The binder covered a patch of the Streptomyces immunity protein Imm1 that is made up of several strands, the loops around them and a little helix. The surface is chemically mixed, with many acidic side chains, several arginines and a scattering of aromatic and aliphatic groups.

Target sequence: MSRDDDAPGRPWFEVEDPEEYGEEPWDFDEAELAFLAALRARAAAWRVPWAPSQVGRPEDDSSLLVHVCRLDEERRLLLGEWAVHFHGTHARAGKVRDQLFNLDESPERGFFQASGTVEELAERCADWFESVLSRPLDAPWTRPR

Starting minibinder, 63 residues: SKGLTKNERLRMRAKRKIFRLADLAELEAVYEYQKEQNKGNPVVRKLLAEAYEKVKAEKEAAQ

Predicted structure:
Amino acid sequence: MSRDDDAPGRPWFEVEDPEEYGEEPWDFDEAELAFLAALRARAAAWRVPWAPSQVGRPEDDSSLLVHVCRLDEERRLLLGEWAVHFHGTHARAGKVRDQLFNLDESPERGFFQASGTVEELAERCADWFESVLSRPLDAPWTRPR
Amino acid sequence: SKGLTKNERLRMRAKRKIFRLADLAELEAVYEYQKEQNKGNPVVRKLLAEAYEKVKAEKEAAQ
Repeated sequence: MSRDDDAPGRPWFEVEDPEEYGEEPWDFDEAELAFLAALRARAAAWRVPWAPSQVGRPEDDSSLLVHVCRLDEERRLLLGEWAVHFHGTHARAGKVRDQLFNLDESPERGFFQASGTVEELAERCADWFESVLSRPLDAPWTRPR
Repeated sequence: SKGLTKNERLRMRAKRKIFRLADLAELEAVYEYQKEQNKGNPVVRKLLAEAYEKVKAEKEAAQ
């Protein structure tokens, strides 16, 4: 009696219907679609709790932007946002620092960048996401005063 | 969609997904918390309000 067969899997990194937001469909290129498909395939085997995720582009269209919102399960508090910017043969991954999806570039806080094939980058980014989602974070509980 | 940048629309989508996780009974409390965390940022608070109203309407319609 397998838990995997009984649980409705929530998909990671769905591309949402752009008409719901009054937007044009995303115009992803072949490398971006391949990266996304490979990332999704690896995420399907993750054992971490599901979290909301998004696929899109930053305002300047410079990358495929993929990000997750890590929440406090008990309170629905946003603990952090973690993202990948995929640029074809290069990827940057880290904690989101601002409303423009710029990344905290501190390696000790998980930032990395790498160059490689689509498959290599998807593997590394998927492993990175899984590591981020598995690690305890200090609760960002409001410091009083 | 005038008045929202592409990044702001992505932020609103993310907030809707977060609000969709809450039950209708808890949705107001999540919204009030998010508003307090963003006091002093009127653009973000507008995004929160729009995301909240859409999700609230969805949940009420599903009853």

Every structure and binding outcome here is a prediction, with no affinity measurement behind it. In each round a script mutated the best design so far, which I call the template. The starting design could not be placed on the target with confidence.

Round 1 tried R13K in the binder's first helix, after which the predicted affinity was lower. The swap kept the positive charge on a smaller head group. Neither design had a reliable placement, so no contacts could explain the drop.

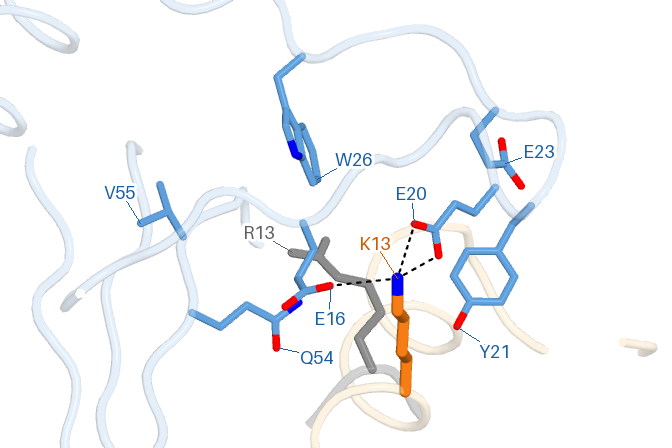
R13K near target Glu16, Tyr21 and Glu23, with the old side chain in gray, the new one in orange and target residues in blue. The close-ups each come from a single predicted structure, whose polar contacts are dashed; only those that persist from model to model count as bonds in the text.

When the binder took on I18E+A22I in round 2, its modelled engagement was impaired. A hydrophobic residue in helix 1 became acidic and a loop alanine grew bulkier, but the binding mode stayed uncertain and neither mutation could be singled out.

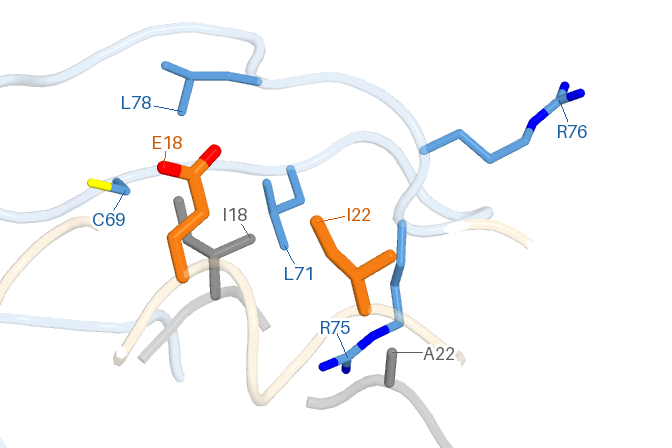
I18E+A22I with target Leu71, Arg75 and Arg76.

The round 3 variant, N7R+R11Y, behaved as a compromised binder in the prediction. It effectively moved an arginine one turn along helix 1 and added an aromatic ring. Again no dependable complex emerged, and the starting design remained the template.

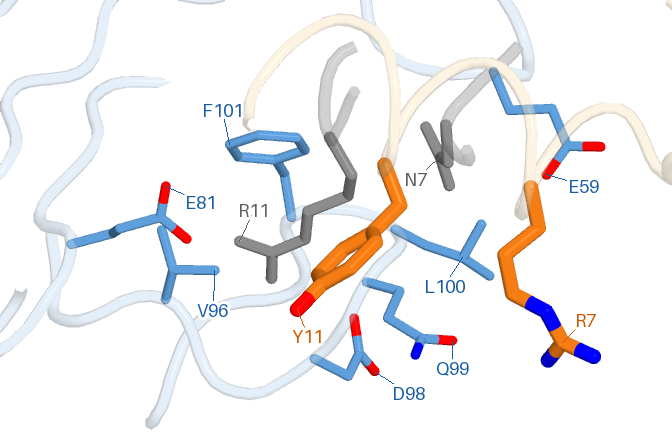
N7R+R11Y with target Glu59, Glu81, Gln99 and Phe101.

After A14M in round 4, the predicted affinity was far higher. The binder now had a well-defined position, with Met14 on helix 1 nestled against target Pro52, Ser53, His67 and Cys69. Alanine offers only a methyl group, so the longer, flexible methionine probably filled a hollow there and anchored the helix. This design became the template.

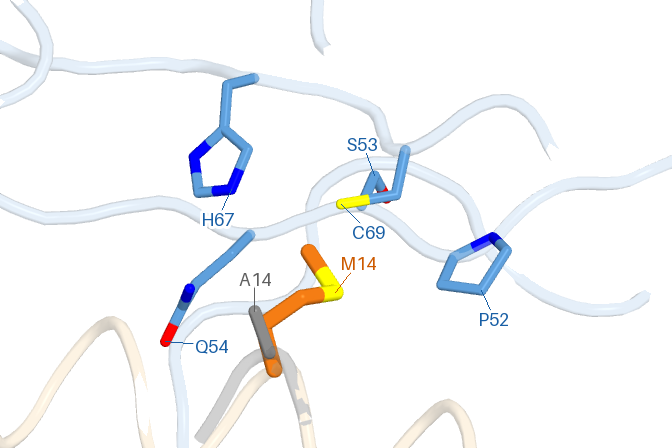
A14M with target Pro52, Ser53, His67 and Cys69.

With R9Y+R20L in round 5, engagement was predicted to be impaired. Binder Arg9 had formed a salt bridge with target Glu23, and binder Arg20 another with target Glu20. Tyr9 instead lay against target Glu16, Tyr21 and Trp26, while Leu20 found no lasting partner. Elsewhere, binder Arg13 picked up target Glu20 and the Met14 backbone gained a hydrogen bond to target Gln54. These gains apparently did not repay the lost charge pairs, though the cost of each mutation was not separated.

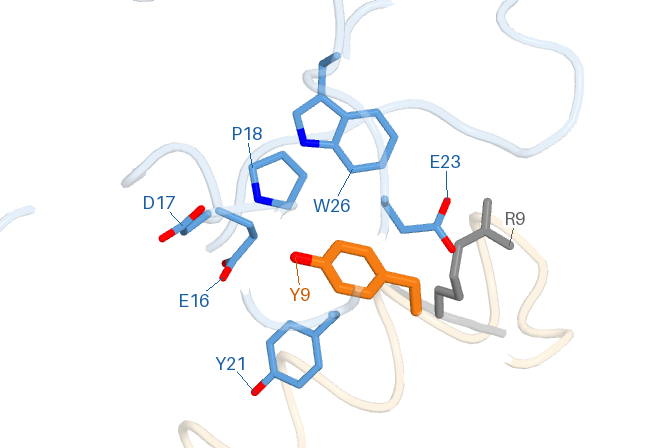
R9Y with target Glu16, Tyr21, Glu23 and Trp26.

In round 6, L21V came out of the calculation as a severely compromised binder. Leu21 in helix 1 had rested against target Trp50, Pro52 and Arg75, and with valine the binder lost its clear placement. Valine is shorter and beta-branched, so it may have fallen short of that patch while also suiting the helix less well.

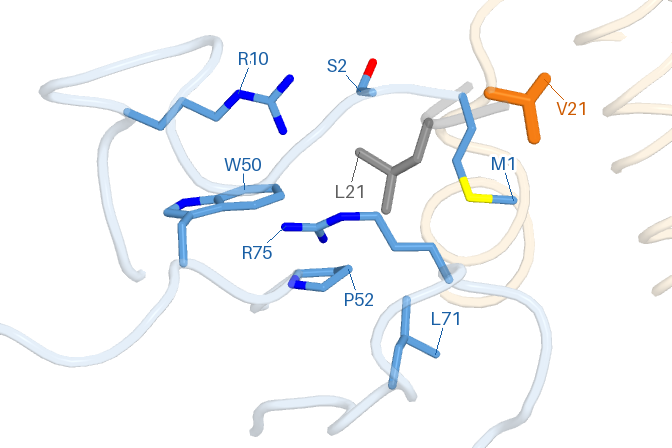
L21V laid onto the earlier design's pose, with target Trp50, Pro52 and Arg75.

After R11E+A29L in round 7, the computed affinity was about the same. Binder Arg11 had made a salt bridge to target Glu81, hydrogen bonds to Asp98 and Gln99, and contact with Phe101, whereas glutamate only grazed Gln99. Meanwhile, on helix 2, Leu29 settled against target Arg76, which alanine had hardly reached, and Gln37 engaged target Leu78. Gains and losses may have cancelled, and the template was kept.

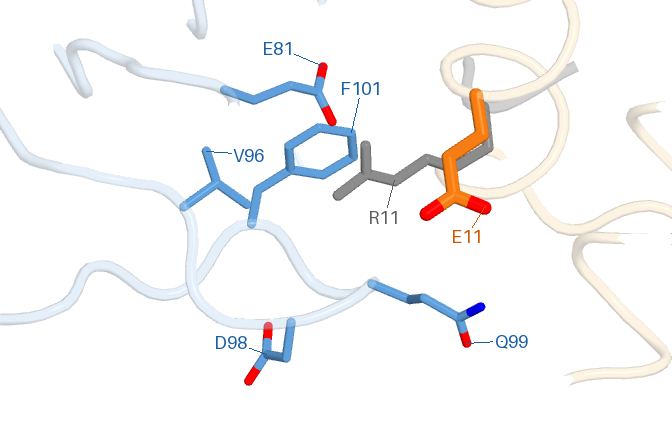
R11E with target Glu81, Asp98, Gln99 and Phe101.

When the binder took on A22L in round 8, its expected engagement was roughly preserved. The loop alanine had just brushed target Met1, while leucine leaned on target Arg75. Binder Asn7 gained a hydrogen bond to target Glu59, but binder Glu26 and Gln34 lost their polar links to target Arg76. It looked like an even trade and was not carried forward.

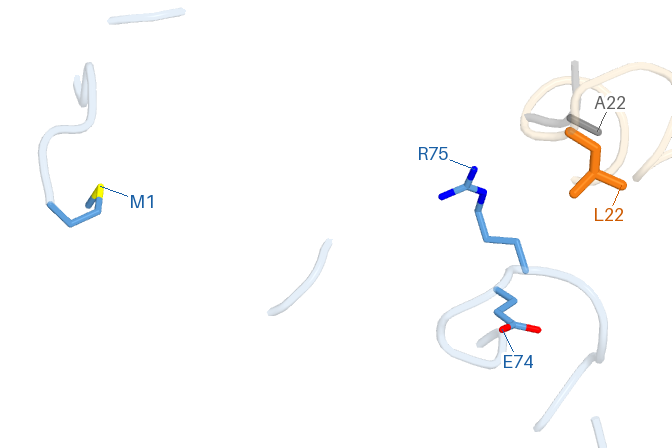
A22L with target Met1, Glu74 and Arg75.

Variant M14Y, in round 9, was modelled as a much poorer binder. The methionine's fit against target Pro52, Ser53, His67 and Cys69 gave way to a complex with no trustworthy arrangement. A rigid ring tipped with a hydroxyl probably could not adapt to the space that methionine occupied.

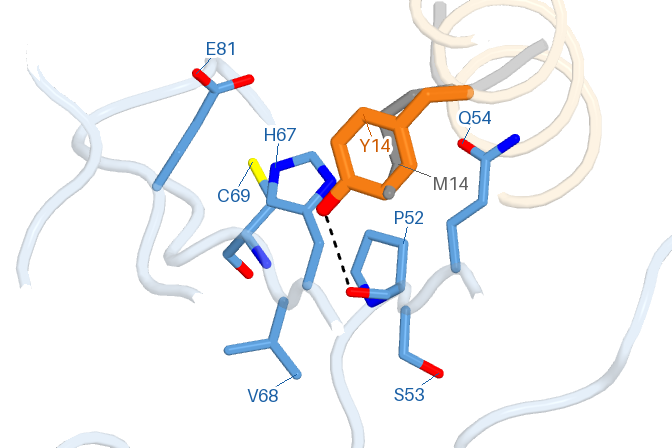
M14Y with target Pro52, His67, Cys69 and Glu81.

After N7S+A29E in round 10, the predicted affinity was higher. Binder Asn7 had touched target Glu59, Leu100 and Phe101, with a hydrogen bond from its backbone to Glu59. Serine kept that bond and the Leu100 contact, and added a side-chain hydrogen bond to Glu59, a natural pairing of hydroxyl and carboxylate. Binder Glu29 made no consistent contact in this model, and binder Glu26 lost its salt bridge to target Arg76. The contacts pointed toward serine, but neither mutation was tested alone. Both entered the template.

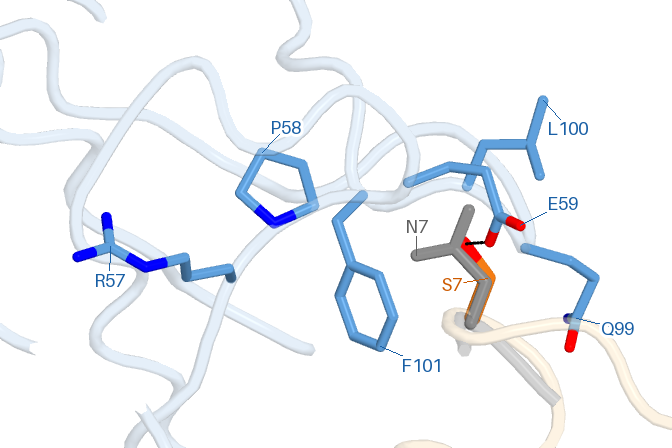
N7S with target Glu59, Leu100 and Phe101.

Round 11 put R13K into this template, and modelled engagement was enhanced. Like the arginine, lysine lay against target Glu16 and Tyr21, but it also formed a salt bridge with Glu23. Binder Lys17 gained a hydrogen bond to the target Ser53 backbone and binder Gln37 reached target Leu78, while binder Leu10 left target Trp26. The same mutation had hurt in round 1, which suggests that adjusting this charge paid off only once the helix was seated. Lys13 was carried forward.

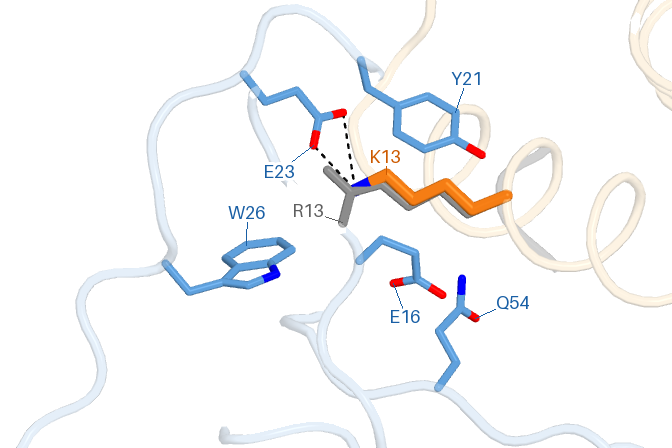
R13K with target Glu16, Tyr21 and Glu23.

The round 12 variant, R9H+M14Y, was predicted to be a badly compromised binder. It gave up both the arginine paired with target Glu23 and the methionine beside target His67 and Cys69, and it could no longer be positioned reliably. M14Y had done similar damage alone, so it was the likely cause.

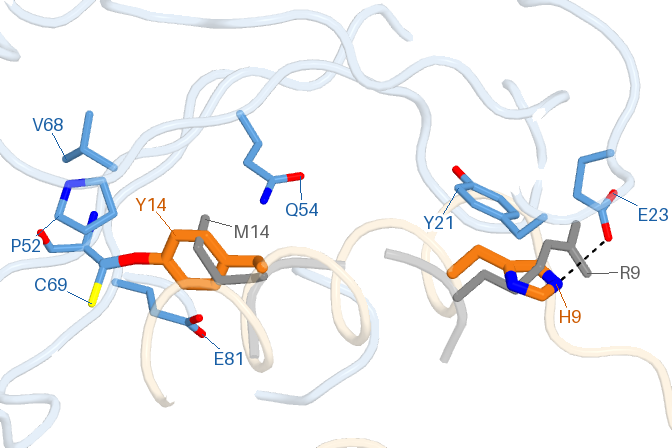
R9H+M14Y with target Tyr21, Glu23, Pro52 and Cys69.

After K6R in round 13, the expected affinity was about the same. Lys6, near the start of helix 1, had contacted target Trp26, Arg57 and Glu59 and formed a salt bridge with Asp61. Arginine reproduced all of this and added a hydrogen bond to the target Pro58 backbone, with no clear benefit, so lysine stayed.

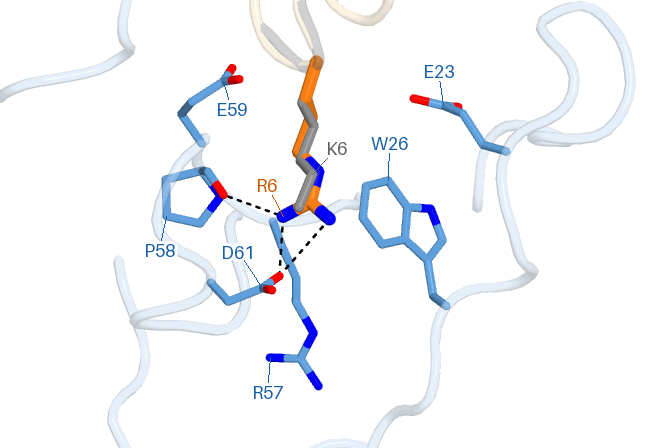
K6R with target Trp26, Pro58, Glu59 and Asp61.

Once the binder took on L10R in round 14, its predicted engagement was impaired. Leu10 in helix 1 had sat against target Gln54 and Phe101. Arginine kept both and extended to target Leu65 and His67, and a few contacts appeared elsewhere, but binder Arg11 and Val44 each lost an interaction with target Gln99. Putting a charge into partly hydrophobic surroundings may have cost more than the extra reach returned.

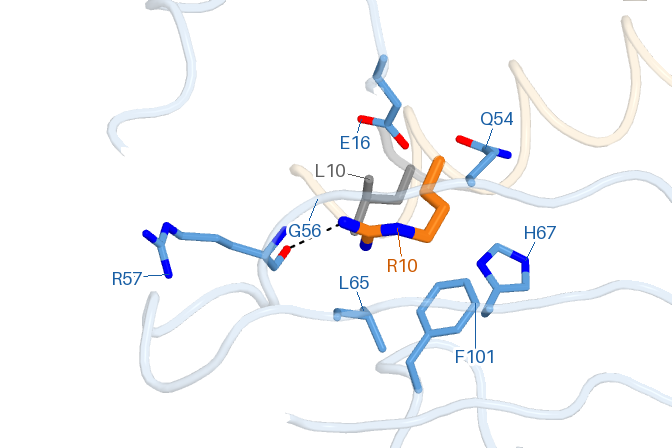
L10R with target Gln54, Leu65, His67 and Phe101.

In round 15, M14W+R16Y behaved as a far weaker binder in the model. Binder Met14 had occupied its site by target His67 and Cys69, and binder Arg16 had rested on target Tyr21, but the variant had no convincing binding mode. Tryptophan being too bulky would fit the tyrosine result at position 14, although R16Y could have contributed.

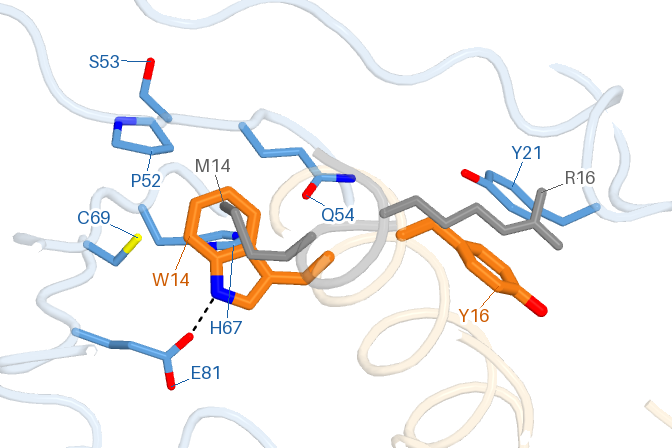
M14W+R16Y with target Tyr21, Pro52, His67 and Cys69.

After K6T in round 16, the computed affinity was essentially unchanged. Threonine lost the salt bridge to target Asp61 and the contacts with Trp26 and Arg57, yet still touched Glu59 and hydrogen bonded to it through the binder backbone. The long cationic side chain therefore seemed dispensable. The template stayed as it was.

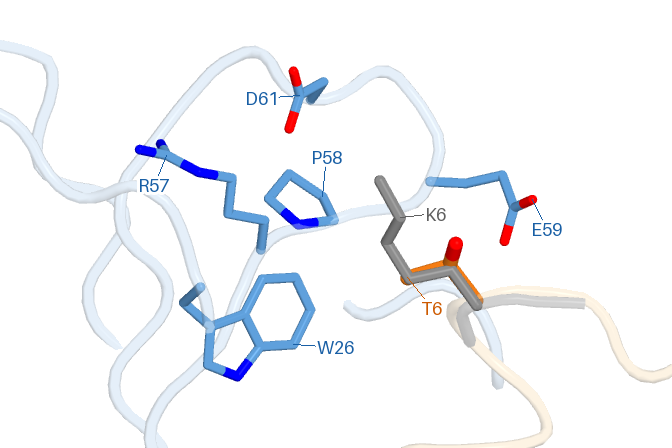
K6T with target Trp26, Arg57, Glu59 and Asp61.

With R9G in round 17, engagement was predicted to be about preserved. The salt bridge to target Glu23 disappeared and glycine only skimmed target Tyr21, but binder Leu4 and Leu10 gained contacts with target Tyr21 and Trp26, respectively. Those may have made up the difference. The mutation was not kept.

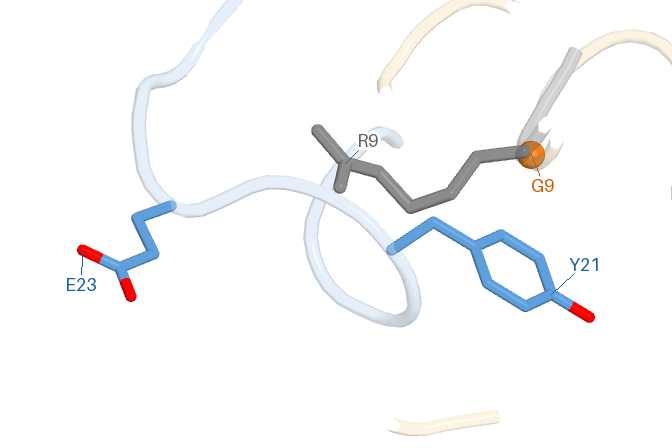
R9G with target Tyr21 and Glu23.

Variant T5H+M14F, in round 18, was computed to be a compromised binder. Binder Thr5, in a loop, had scarcely met target Glu59, and histidine held no stable contact. Phe14 touched the same target residues as methionine, namely Pro52, Ser53, Gln54, His67 and Cys69, so the contacts did not explain the loss. A poorer fit for the stiff ring was plausible but was not isolated.

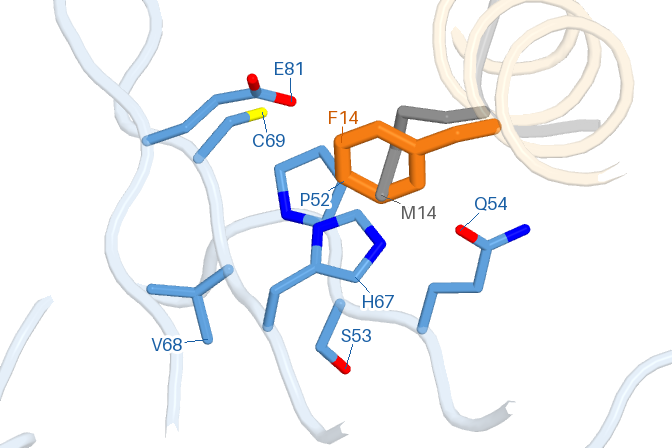
M14F with target Pro52, Gln54, His67 and Cys69.

After R9M in round 19, the predicted affinity was about the same. Methionine exchanged the salt bridge to target Glu23 for nonpolar contact with Pro18, Tyr21 and Trp26. Binder Leu4 and Leu10 gained the same contacts as with glycine, and binder Lys13 paired with target Glu20, while binder Lys17 lost its bond to target Ser53. The exchange appeared balanced, and Arg9 stayed.

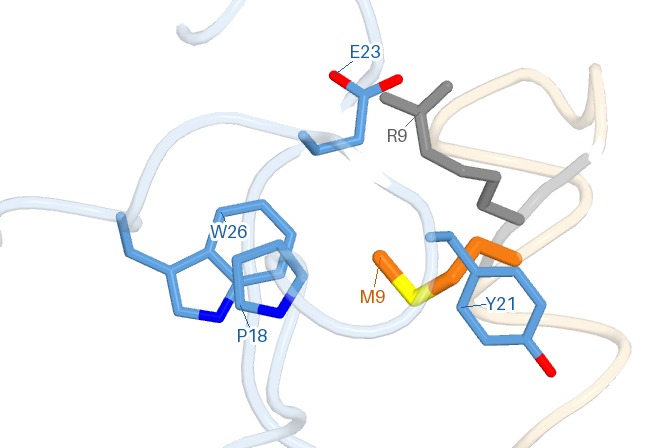
R9M with target Pro18, Tyr21, Glu23 and Trp26.

The best design overall was the round 11 template, N7S+R13K+A14M+A29E, which had a confidently modelled interface and was predicted to bind far better than the start.

Final sequence: SKGLTKSERLRMKMKRKIFRLADLAELEEVYEYQKEQNKGNPVVRKLLAEAYEKVKAEKEAAQ

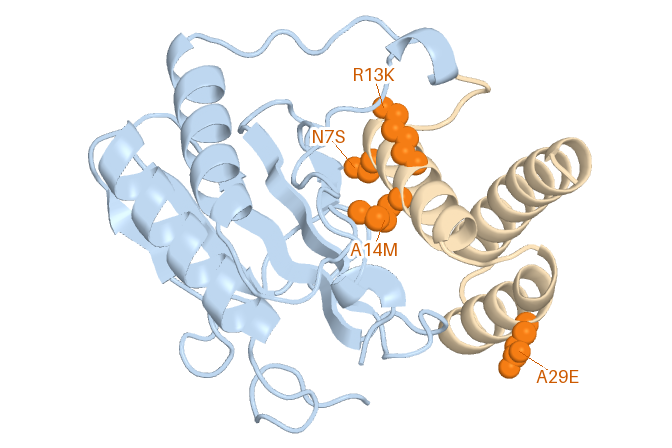
The whole final complex, with the target in pale blue, the binder in pale orange and the side chains that differ from the start as orange spheres.

Taken together, the predictions favored a helix anchored by a flexible hydrophobic side chain at binder position 14, with methionine against target Pro52, His67 and Cys69. They also favored leucine at 21, against target Trp50 and Arg75, and at 10, against target Gln54 and Phe101. Around that core, binder Lys13, Lys17 and Arg20 met target Glu23, Glu16 and Glu20, respectively, and the small hydroxyl side chain of binder Ser7 bonded to target Glu59. Helix 2 covered target Arg76 to Leu78, and in the final model its Glu29 did pair with Arg76.

Not every salt bridge looked essential. Binder positions 6 and 9 accepted uncharged residues, and even charge reversal at 11 was tolerated alongside A29L. What the predictions disfavored was disturbing the hydrophobic core, with valine at 21, arginine at 10, or alanine, tyrosine and probably the other aromatics at 14.